Side-chain replacements in a minibinder against a Eubacteriales TIM barrel protein

The target is a TIM barrel protein from Eubacteriales.

Target sequence: MKESIHRYFKIGTIQWMSYPGVPVLDTLRKLASDDFFDAIELSQIQNSVERAQAKKLLEQANVTVCYGAQPRLLGPGLNPKALDESEREQAERTLLEAVDEAEYLGAGGIVFLAGKWEAETKEQTYIQLLKTTRKVCSYAAKKGMFVEL

Starting minibinder: DDDDDDDGITITISSSISLNDKDPRLYVQISKKDGESFPIFLYPPPGMSFEFIRSALRAQLRR

Predicted structure:
């Protein structure tokens, strides 16, 4: 096509899903050099040296940085709408940590998914999700950051 | 389909559920004939059809 698709919408890629098995910094170098992508979504980088190097790489590439918190929830099996309050609070704390990492990496906010809904408990789990999102949104707002579901 | 066979690109679109506004993020899995497969995400303008999005992505990916 002669016209660029970027005239119509911005295209992002998800770092941990783009080159399975490739280390995070190597993947970021490949993604940042590909002009097909306008944005790169990252998640938890547990190694602090790699996280600092990723931050520098993203700044030098001048790409839009997004942060997806879903891996922080799915890996340990945490549910931000859990009916059990202790389990819900654990998911909440994990999301607060995601906000901190997103800020460090230069993302404007975090994105996460609410997960599957069950008809029988939908009203109760919605209330629990509201508890979690209120706390996470309040924390992100102090930093001028957004939270999206 | 000859168009699909000619470029060897399969485009699968799925939508997330959004609790906030009306514009959910679209997740798109792109699969090429050489086995390369990767996900992307996008936020299309309201009312843009999946067929248009698929067509525009296919055209861009052909180079």
């Amino acid at each position: 096509m002669k016209e660029s698709i970027h005239r119509y919408f911005k295209i992002g890629t998800i770092q941990w899903m783009s080159y399975p098995g490739v280390p995070v910094l190597d993947t970021l170098r490949k993604l940042a050099s590909d002009d097909f992508f306008d944005a790169i979504e990252l998640s938890q980088i547990q190694n602090s040296v790699e996280r600092a190097q990723a931050k520098k790489l993203l700044e030098q590439a001048n790409v839009t940085v997004c942060y997806g918190a879903q891996p922080r929830l799915l890996g340990p099996g945490l549910n931000p709408k859990a009916l059990d309050e202790s389990e819900r609070e654990q998911a909440e704390r994990t999301l607060l940590e995601a906000v901190d990492e997103a800020e460090y990496l230069g993302a404007g906010g975090i994105v996460f998914l609410a997960g599957k809904w069950e008809a029988e408990t939908k009203e109760q789990t919605y209330i629990q999700l509201l508890k979690t999102t209120r706390k996470v949104c309040s924390y992100a707002a102090k930093k001028g950051m957004f939270v999206e579901l | 389909d000859d168009d699909d066979d000619d470029d060897g690109i399969t485009i699968t679109i799925s939508s997330s559920i959004s609790l906030n506004d009306k514009d959910p993020r679209l997740y798109v899995q792109i699969s090429k004939k050489d086995g390369e497969s990767f996900p992307i995400f996008l936020y299309p303008p309201p009312g843009m059809s999946f067929e248009f999005i698929r067509s525009a992505l296919r055209a861009q990916l052909r180079r």

All structures and effects on binding described here are computer predictions, and none comes from an experiment.

Step 1. Binder leucine 19 goes to phenylalanine and phenylalanine 41 to leucine, and the pair ranks worse than the starting design, which remains the current lead. In the lead, Leu19 rests against target Leu149. Binder Phe41 sits on a strand, hydrogen bonds backbone to backbone with target Gly12, and covers Gly12, Thr13, Ile14, Glu41 and Cys66. Leucine may be too small for that patch, but the variant has no reliable pose to check.

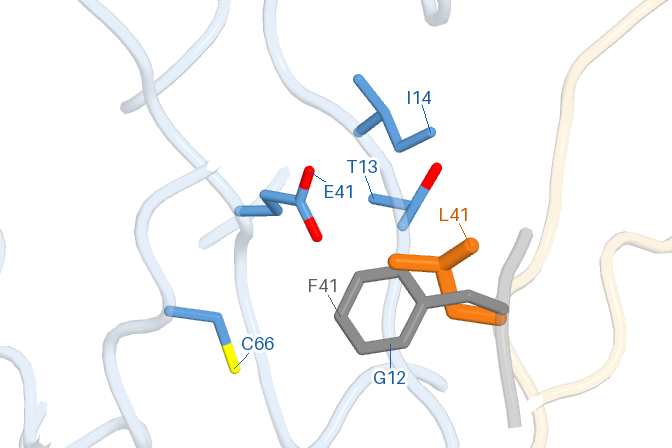
Binder phenylalanine 41 to leucine beside target Gly12, Thr13, Ile14, Glu41 and Cys66, with the old side chain gray, the new one orange and target residues blue. Only one of the repeated predictions is pictured each time, with dashes for its possible hydrogen bonds; the description keeps to bonds found in a majority of the models.

Step 2. Replacing binder serine 18 with aspartate and methionine 48 with leucine is predicted to destabilize the complex, so both are dropped. Ser18 is a strand residue with no consistent target contact, while Met48 reaches from a loop to target Phe9. Aspartate generally suits strands poorly, and leucine lacks methionine's flexible reach. With the variant's placement uncertain, either could be responsible.

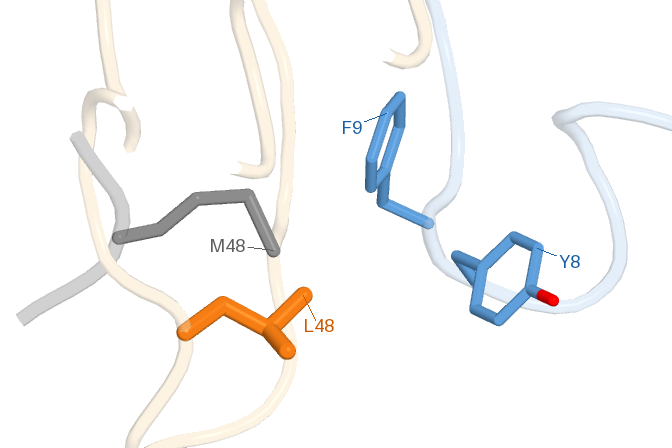
Binder methionine 48 to leucine, with target Tyr8 and Phe9.

Step 3. Binder phenylalanine 41 to leucine is now paired with proline 45 to valine. The modelled interface deteriorates, and the lead stays. Pro45 only grazes target Tyr8 and Phe9, though its ring may help shape the binder's loop. Again no dependable pose emerges. Sharing a replacement with step 1 casts suspicion on the loss of Phe41, without isolating it.

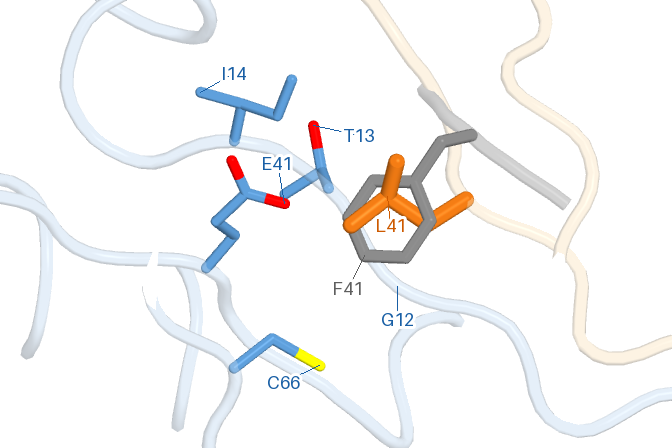
Binder phenylalanine 41 to leucine, with target Gly12, Thr13, Ile14, Glu41 and Cys66.

Step 4. With binder leucine 19 changed to phenylalanine and alanine 56 to leucine, the ranking is essentially unchanged, and neither is kept. Phe19 meets target Leu149 just as leucine does. On the binder's helix, Leu56 extends alanine's contact with target Ile5 to Tyr8 and Phe9, and binder Met48 also reaches Tyr8. The extra contact brings no net predicted gain. Phe19 seems tolerable here, which points further toward Leu41 in step 1.

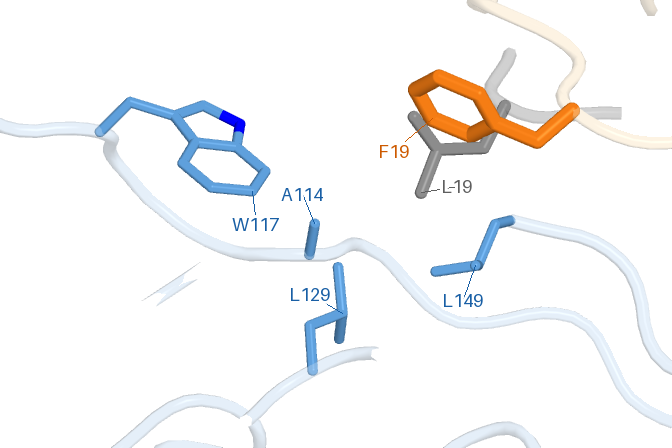
Binder leucine 19 to phenylalanine, with target Ala114, Trp117, Leu129 and Leu149.

Step 5. Three binder replacements come together: leucine 26 to valine, alanine 56 to leucine and glutamine 60 to tyrosine. The design ranks about level with the lead, which is retained. Strand residue Leu26 has no regular target partner. On the helix, Ala56 touches target Ile5, and Gln60 lies against Ile5 and Phe36 while hydrogen bonding to the Ile5 backbone. The new pose is too uncertain to show what the replacements do.

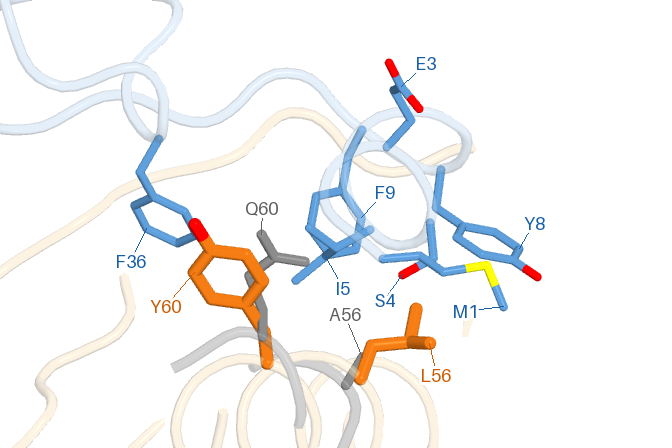
Binder glutamine 60 to tyrosine and alanine 56 to leucine, with target Met1, Glu3, Ser4, Ile5, Tyr8, Phe9 and Phe36.

Step 6. Binder proline 39 becomes leucine, leucine 42 becomes valine and glutamine 60 becomes histidine. The modelled interface improves, making this the current lead. Leu39 keeps proline's contact with target Met17 and adds Ile14, while Val42 keeps target Phe9 and adds Ile11. His60 stays against target Ile5 and Phe36 but gives up the hydrogen bond. Binder Ile40 also gains target Phe36, and binder Met48 gains Tyr8. Removing proline and adding β-branched valine plausibly favors the strand that pairs with the target, though the credit cannot be divided.

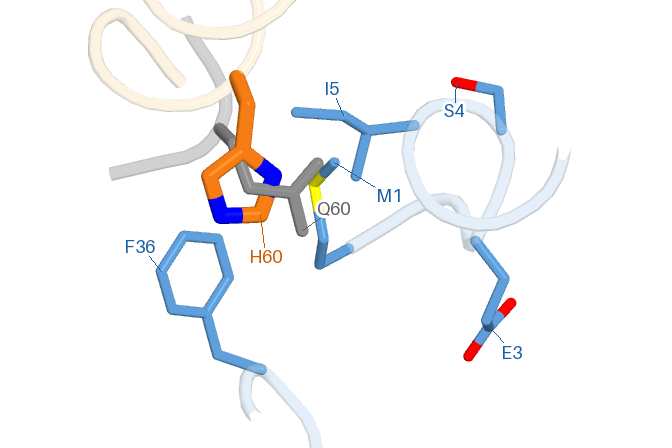
Binder glutamine 60 to histidine, with target Met1, Glu3, Ser4, Ile5 and Phe36.

Step 7. Changing binder proline 45 to alanine and methionine 48 to glutamate ranks worse, and the lead stands. Ala45 is as marginal a contact as proline, but Glu48 only brushes target Tyr8 and Phe9, where methionine lies against both. A carboxylate is probably a poor partner for these rings. Binder Ile40 and Val42 also lose target Ile11, although Ile40 picks up target Phe37 and binder Tyr43 settles against Lys10.

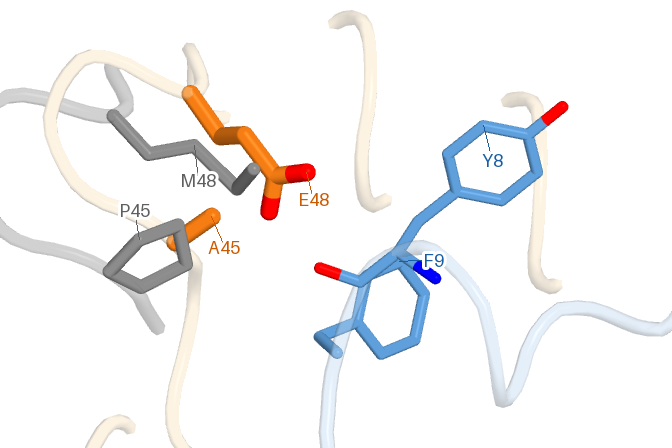
Binder methionine 48 to glutamate and proline 45 to alanine, with target Tyr8 and Phe9.

Step 8. Binder asparagine 20 to proline, together with tyrosine 43 to phenylalanine, is predicted to stabilize the complex greatly, and both carry forward. Pro20 retains the contact with target Phe146 and may stiffen its loop. Phe43 keeps the backbone hydrogen bond to target Lys10 and now also packs against that residue, perhaps fitting more closely without the hydroxyl. Target Glu148 gains a hydrogen bond from binder Ser16 and a salt bridge from binder Arg25, which also reaches target Cys66. Binder Leu19 loses its packing with target Thr133, Val147 and Leu149. Either replacement could drive this rearrangement.

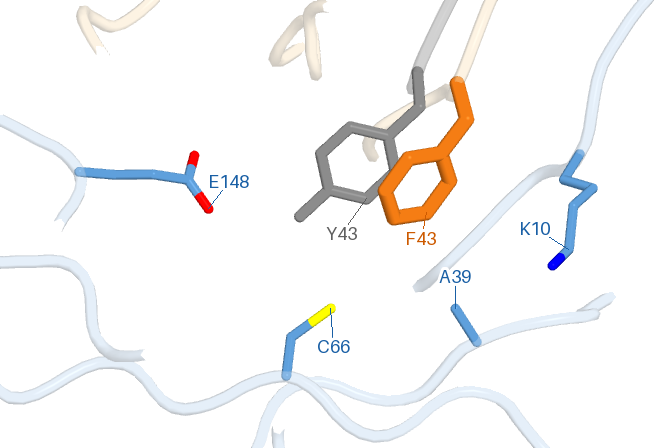
Binder tyrosine 43 to phenylalanine, with target Lys10, Ala39, Cys66 and Glu148.

Step 9. Binder phenylalanines 41 and 43 both become leucine. The result ranks worse and is set aside. The backbone hydrogen bonds to target Gly12 and Lys10 survive, and Leu43 even adds target Ala39. Leu41, however, covers only target Gly12 and Ile14, losing Thr13, Ala39, Glu41 and Cys66. Strand pairing alone seems insufficient, with the broad ring at 41 supplying coverage that leucine cannot.

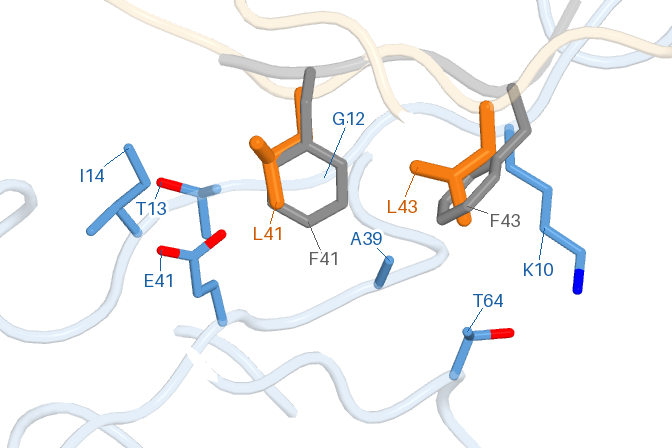
Binder phenylalanines 41 and 43 to leucine, with target Lys10, Gly12, Thr13, Ile14, Ala39, Glu41 and Thr64.

Step 10. When binder alanine 56 goes to serine and leucine 57 to methionine, the modelled interface deteriorates, so the lead is unchanged. Both original helix residues touch target Ile5 and Phe9. Afterwards Ser56 keeps only Phe9 and Met57 only Ile5. A polar hydroxyl and a more flexible chain likely fit this hydrophobic patch less snugly.

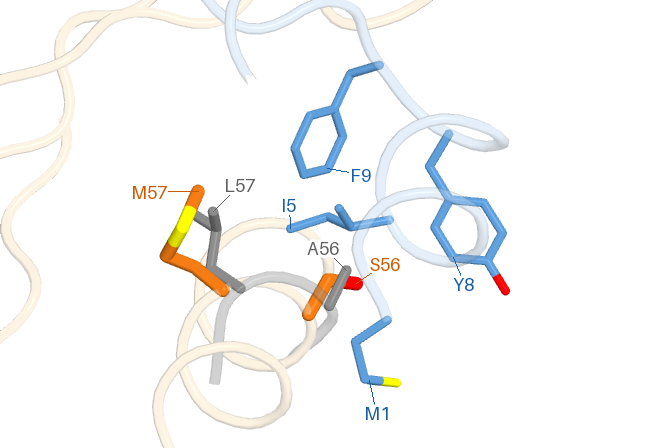
Binder alanine 56 to serine and leucine 57 to methionine, with target Met1, Ile5, Tyr8 and Phe9.

Step 11. Binder phenylalanine 43 to leucine with methionine 48 to threonine ranks far worse, and both are discarded. Leu43 preserves the hydrogen bond and packing with target Lys10, but Thr48 loses hold of target Tyr8 and Phe9. Binder Pro45 and Phe52 move onto Phe9 as Leu57 leaves it. Threonine's short reach is the more visible problem, although losing the ring at 43 may contribute.

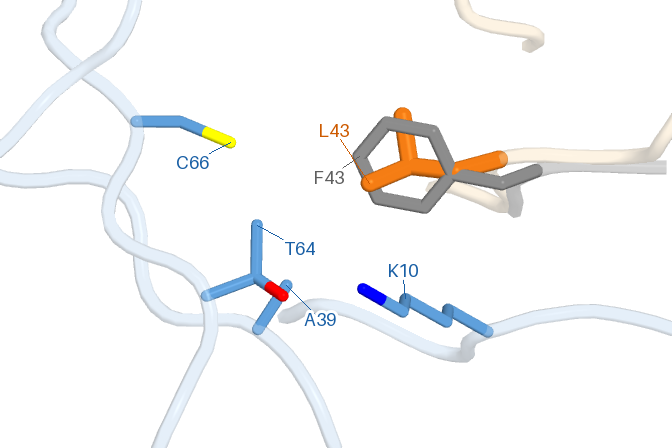
Binder phenylalanine 43 to leucine, with target Lys10, Ala39, Thr64 and Cys66.

Step 12. Binder phenylalanine 41 goes to leucine, valine 42 to leucine and proline 45 to valine. This is predicted to destabilize the complex severely, and the lead holds. The changes remove the ring over target Gly12 and its neighbors, alter the contact with target Phe9 and loosen the following binder loop. No trustworthy pose results, but the outcome agrees with the earlier Leu41 variants.

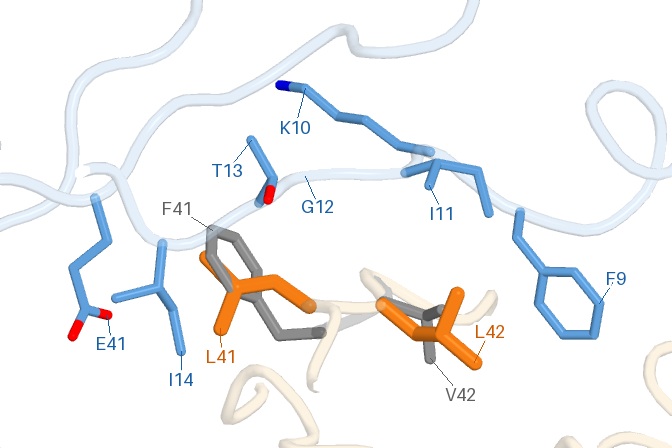
Binder phenylalanine 41 to leucine and valine 42 to leucine, with target Phe9, Lys10, Ile11, Gly12, Thr13, Ile14 and Glu41.

Step 13. Binder leucine 19 to isoleucine and leucine 39 to histidine together rank better, giving a new current lead. Like leucine, Ile19 touches target Cys137 and hydrogen bonds through its backbone to Val147. His39 keeps target Met17 but loses Ile14. Binder Lys22 now packs and forms a salt bridge with target Glu148, binder Ser16 loses its bond to that glutamate, and binder Ile40 regains target Ile11. The replaced residues' own contacts do not explain the gain, so isoleucine's strand preference or the new salt bridge may be involved.

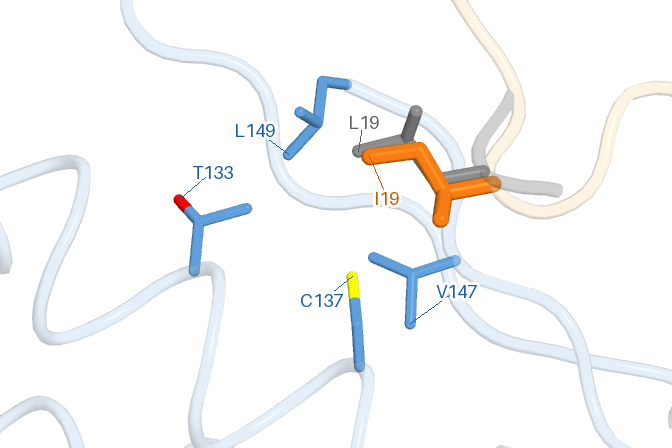
Binder leucine 19 to isoleucine, with target Thr133, Cys137, Val147 and Leu149.

Step 14. With binder tyrosine 27 replaced by isoleucine and histidine 60 by tyrosine, the modelled interface deteriorates sharply, and neither is adopted. From its strand, Tyr27 lies against target Ile14 and Glu41 and hydrogen bonds to the glutamate. Ile27 does none of this, and binder Arg25 also leaves target Cys66. Tyr60 keeps target Phe36 and adds Ile5. Since it also appears in the neutral step 5, losing Tyr27 is the likelier cause.

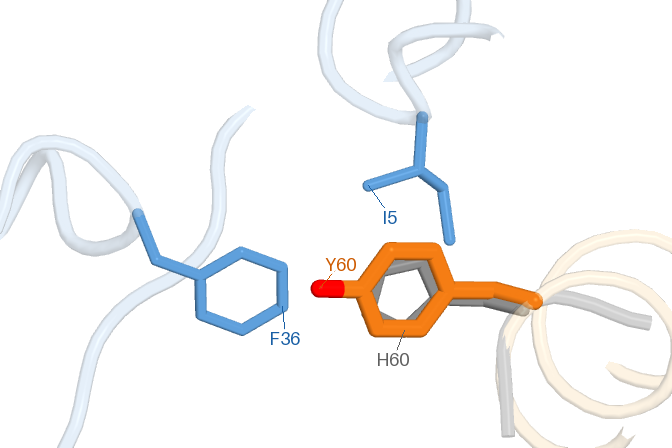
Binder histidine 60 to tyrosine, with target Ile5 and Phe36.

Step 15. Binder phenylalanine 52 becomes isoleucine and leucine 57 becomes tyrosine. The design ranks much worse, leaving the lead in place. Ile52 gives up target Tyr8 and only skims Ile5, while Tyr57 trades target Ile5 and Phe9 for Phe36 and Phe37. Binder Lys22 stops packing against target Glu148, though binder Ser16 and His39 gain hydrogen bonds to target Glu148 and the Thr13 backbone, respectively. The helix seems to be pulled away from the patch it fits.

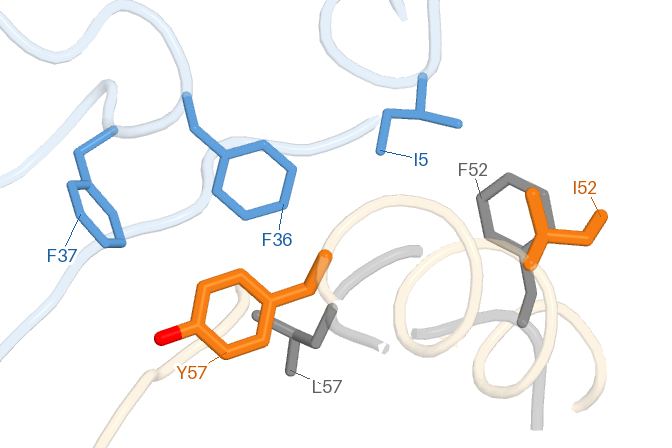
Binder leucine 57 to tyrosine and phenylalanine 52 to isoleucine, with the old binder laid onto the new pose beside target Ile5, Phe36 and Phe37.

Step 16. Replacing binder lysine 22 with arginine and phenylalanine 52 with aspartate is predicted to destabilize the complex strongly, so the lead is kept. Arg22 still touches target Phe146 but, despite its charge, loses both the packing and the salt bridge with Glu148. Asp52 abandons target Tyr8, and binder Ala56 loses target Ile5. Both losses may matter, and as in step 15, no substitute at 52 reproduces the ring's contact.

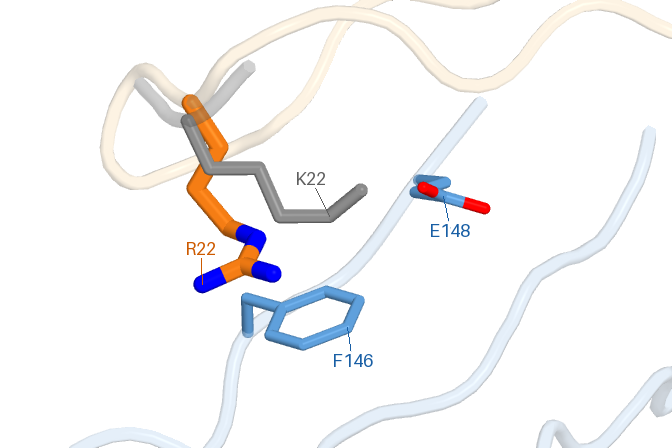
Binder lysine 22 to arginine, with target Phe146 and Glu148.

The best design is the lead from step 13. It carries Ile19, Pro20, His39, Val42, Phe43 and His60, ranks far better than the start, and has a confidently predicted interface.

Final minibinder: DDDDDDDGITITISSSISIPDKDPRLYVQISKKDGESFHIFVFPPPGMSFEFIRSALRAHLRR

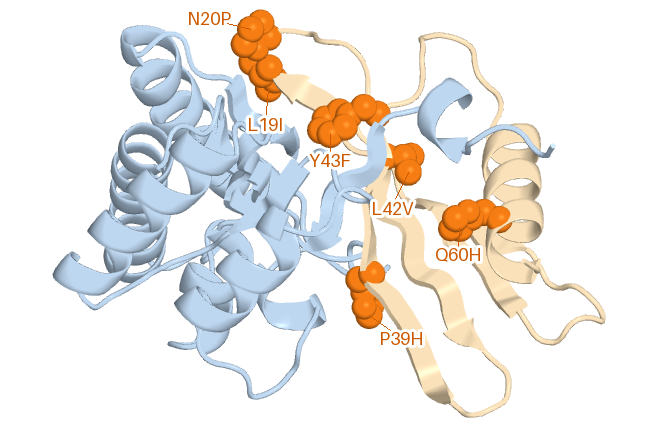
The final complex, with the target pale blue, the binder pale orange and side chains that differ from the start as orange spheres.

The predictions favor a binder that pairs strands with this target in two places: binder Phe41 and Phe43 with target Gly12 and Lys10, and binder Ile17 and Ile19 with target Leu149 and Val147. They favor aromatic rings at binder 41 and 43, β-branched residues at 19 and 42, and proline at 20 against target Phe146. The target's Ile5, Tyr8 and Phe9 are best matched by hydrophobic binder residues: a long Met48, an aromatic Phe52, and Ile53, Ala56 and Leu57. Its acidic residues suit specific partners, with binder Tyr27 hydrogen bonding to Glu41, Lys22 bridging to Glu148, and Arg25 bridging to both.

The models argue against leucine at binder 41 or 43, short or acidic residues at 48 and 52, a polar residue at 56, methionine or tyrosine at 57, and giving up Tyr27 or Lys22. Extra bulk at 19 and 56 brings no predicted benefit. Because every step combines replacements, these preferences are inferences, best supported where the same pattern recurs, as at binder positions 41, 48 and 52.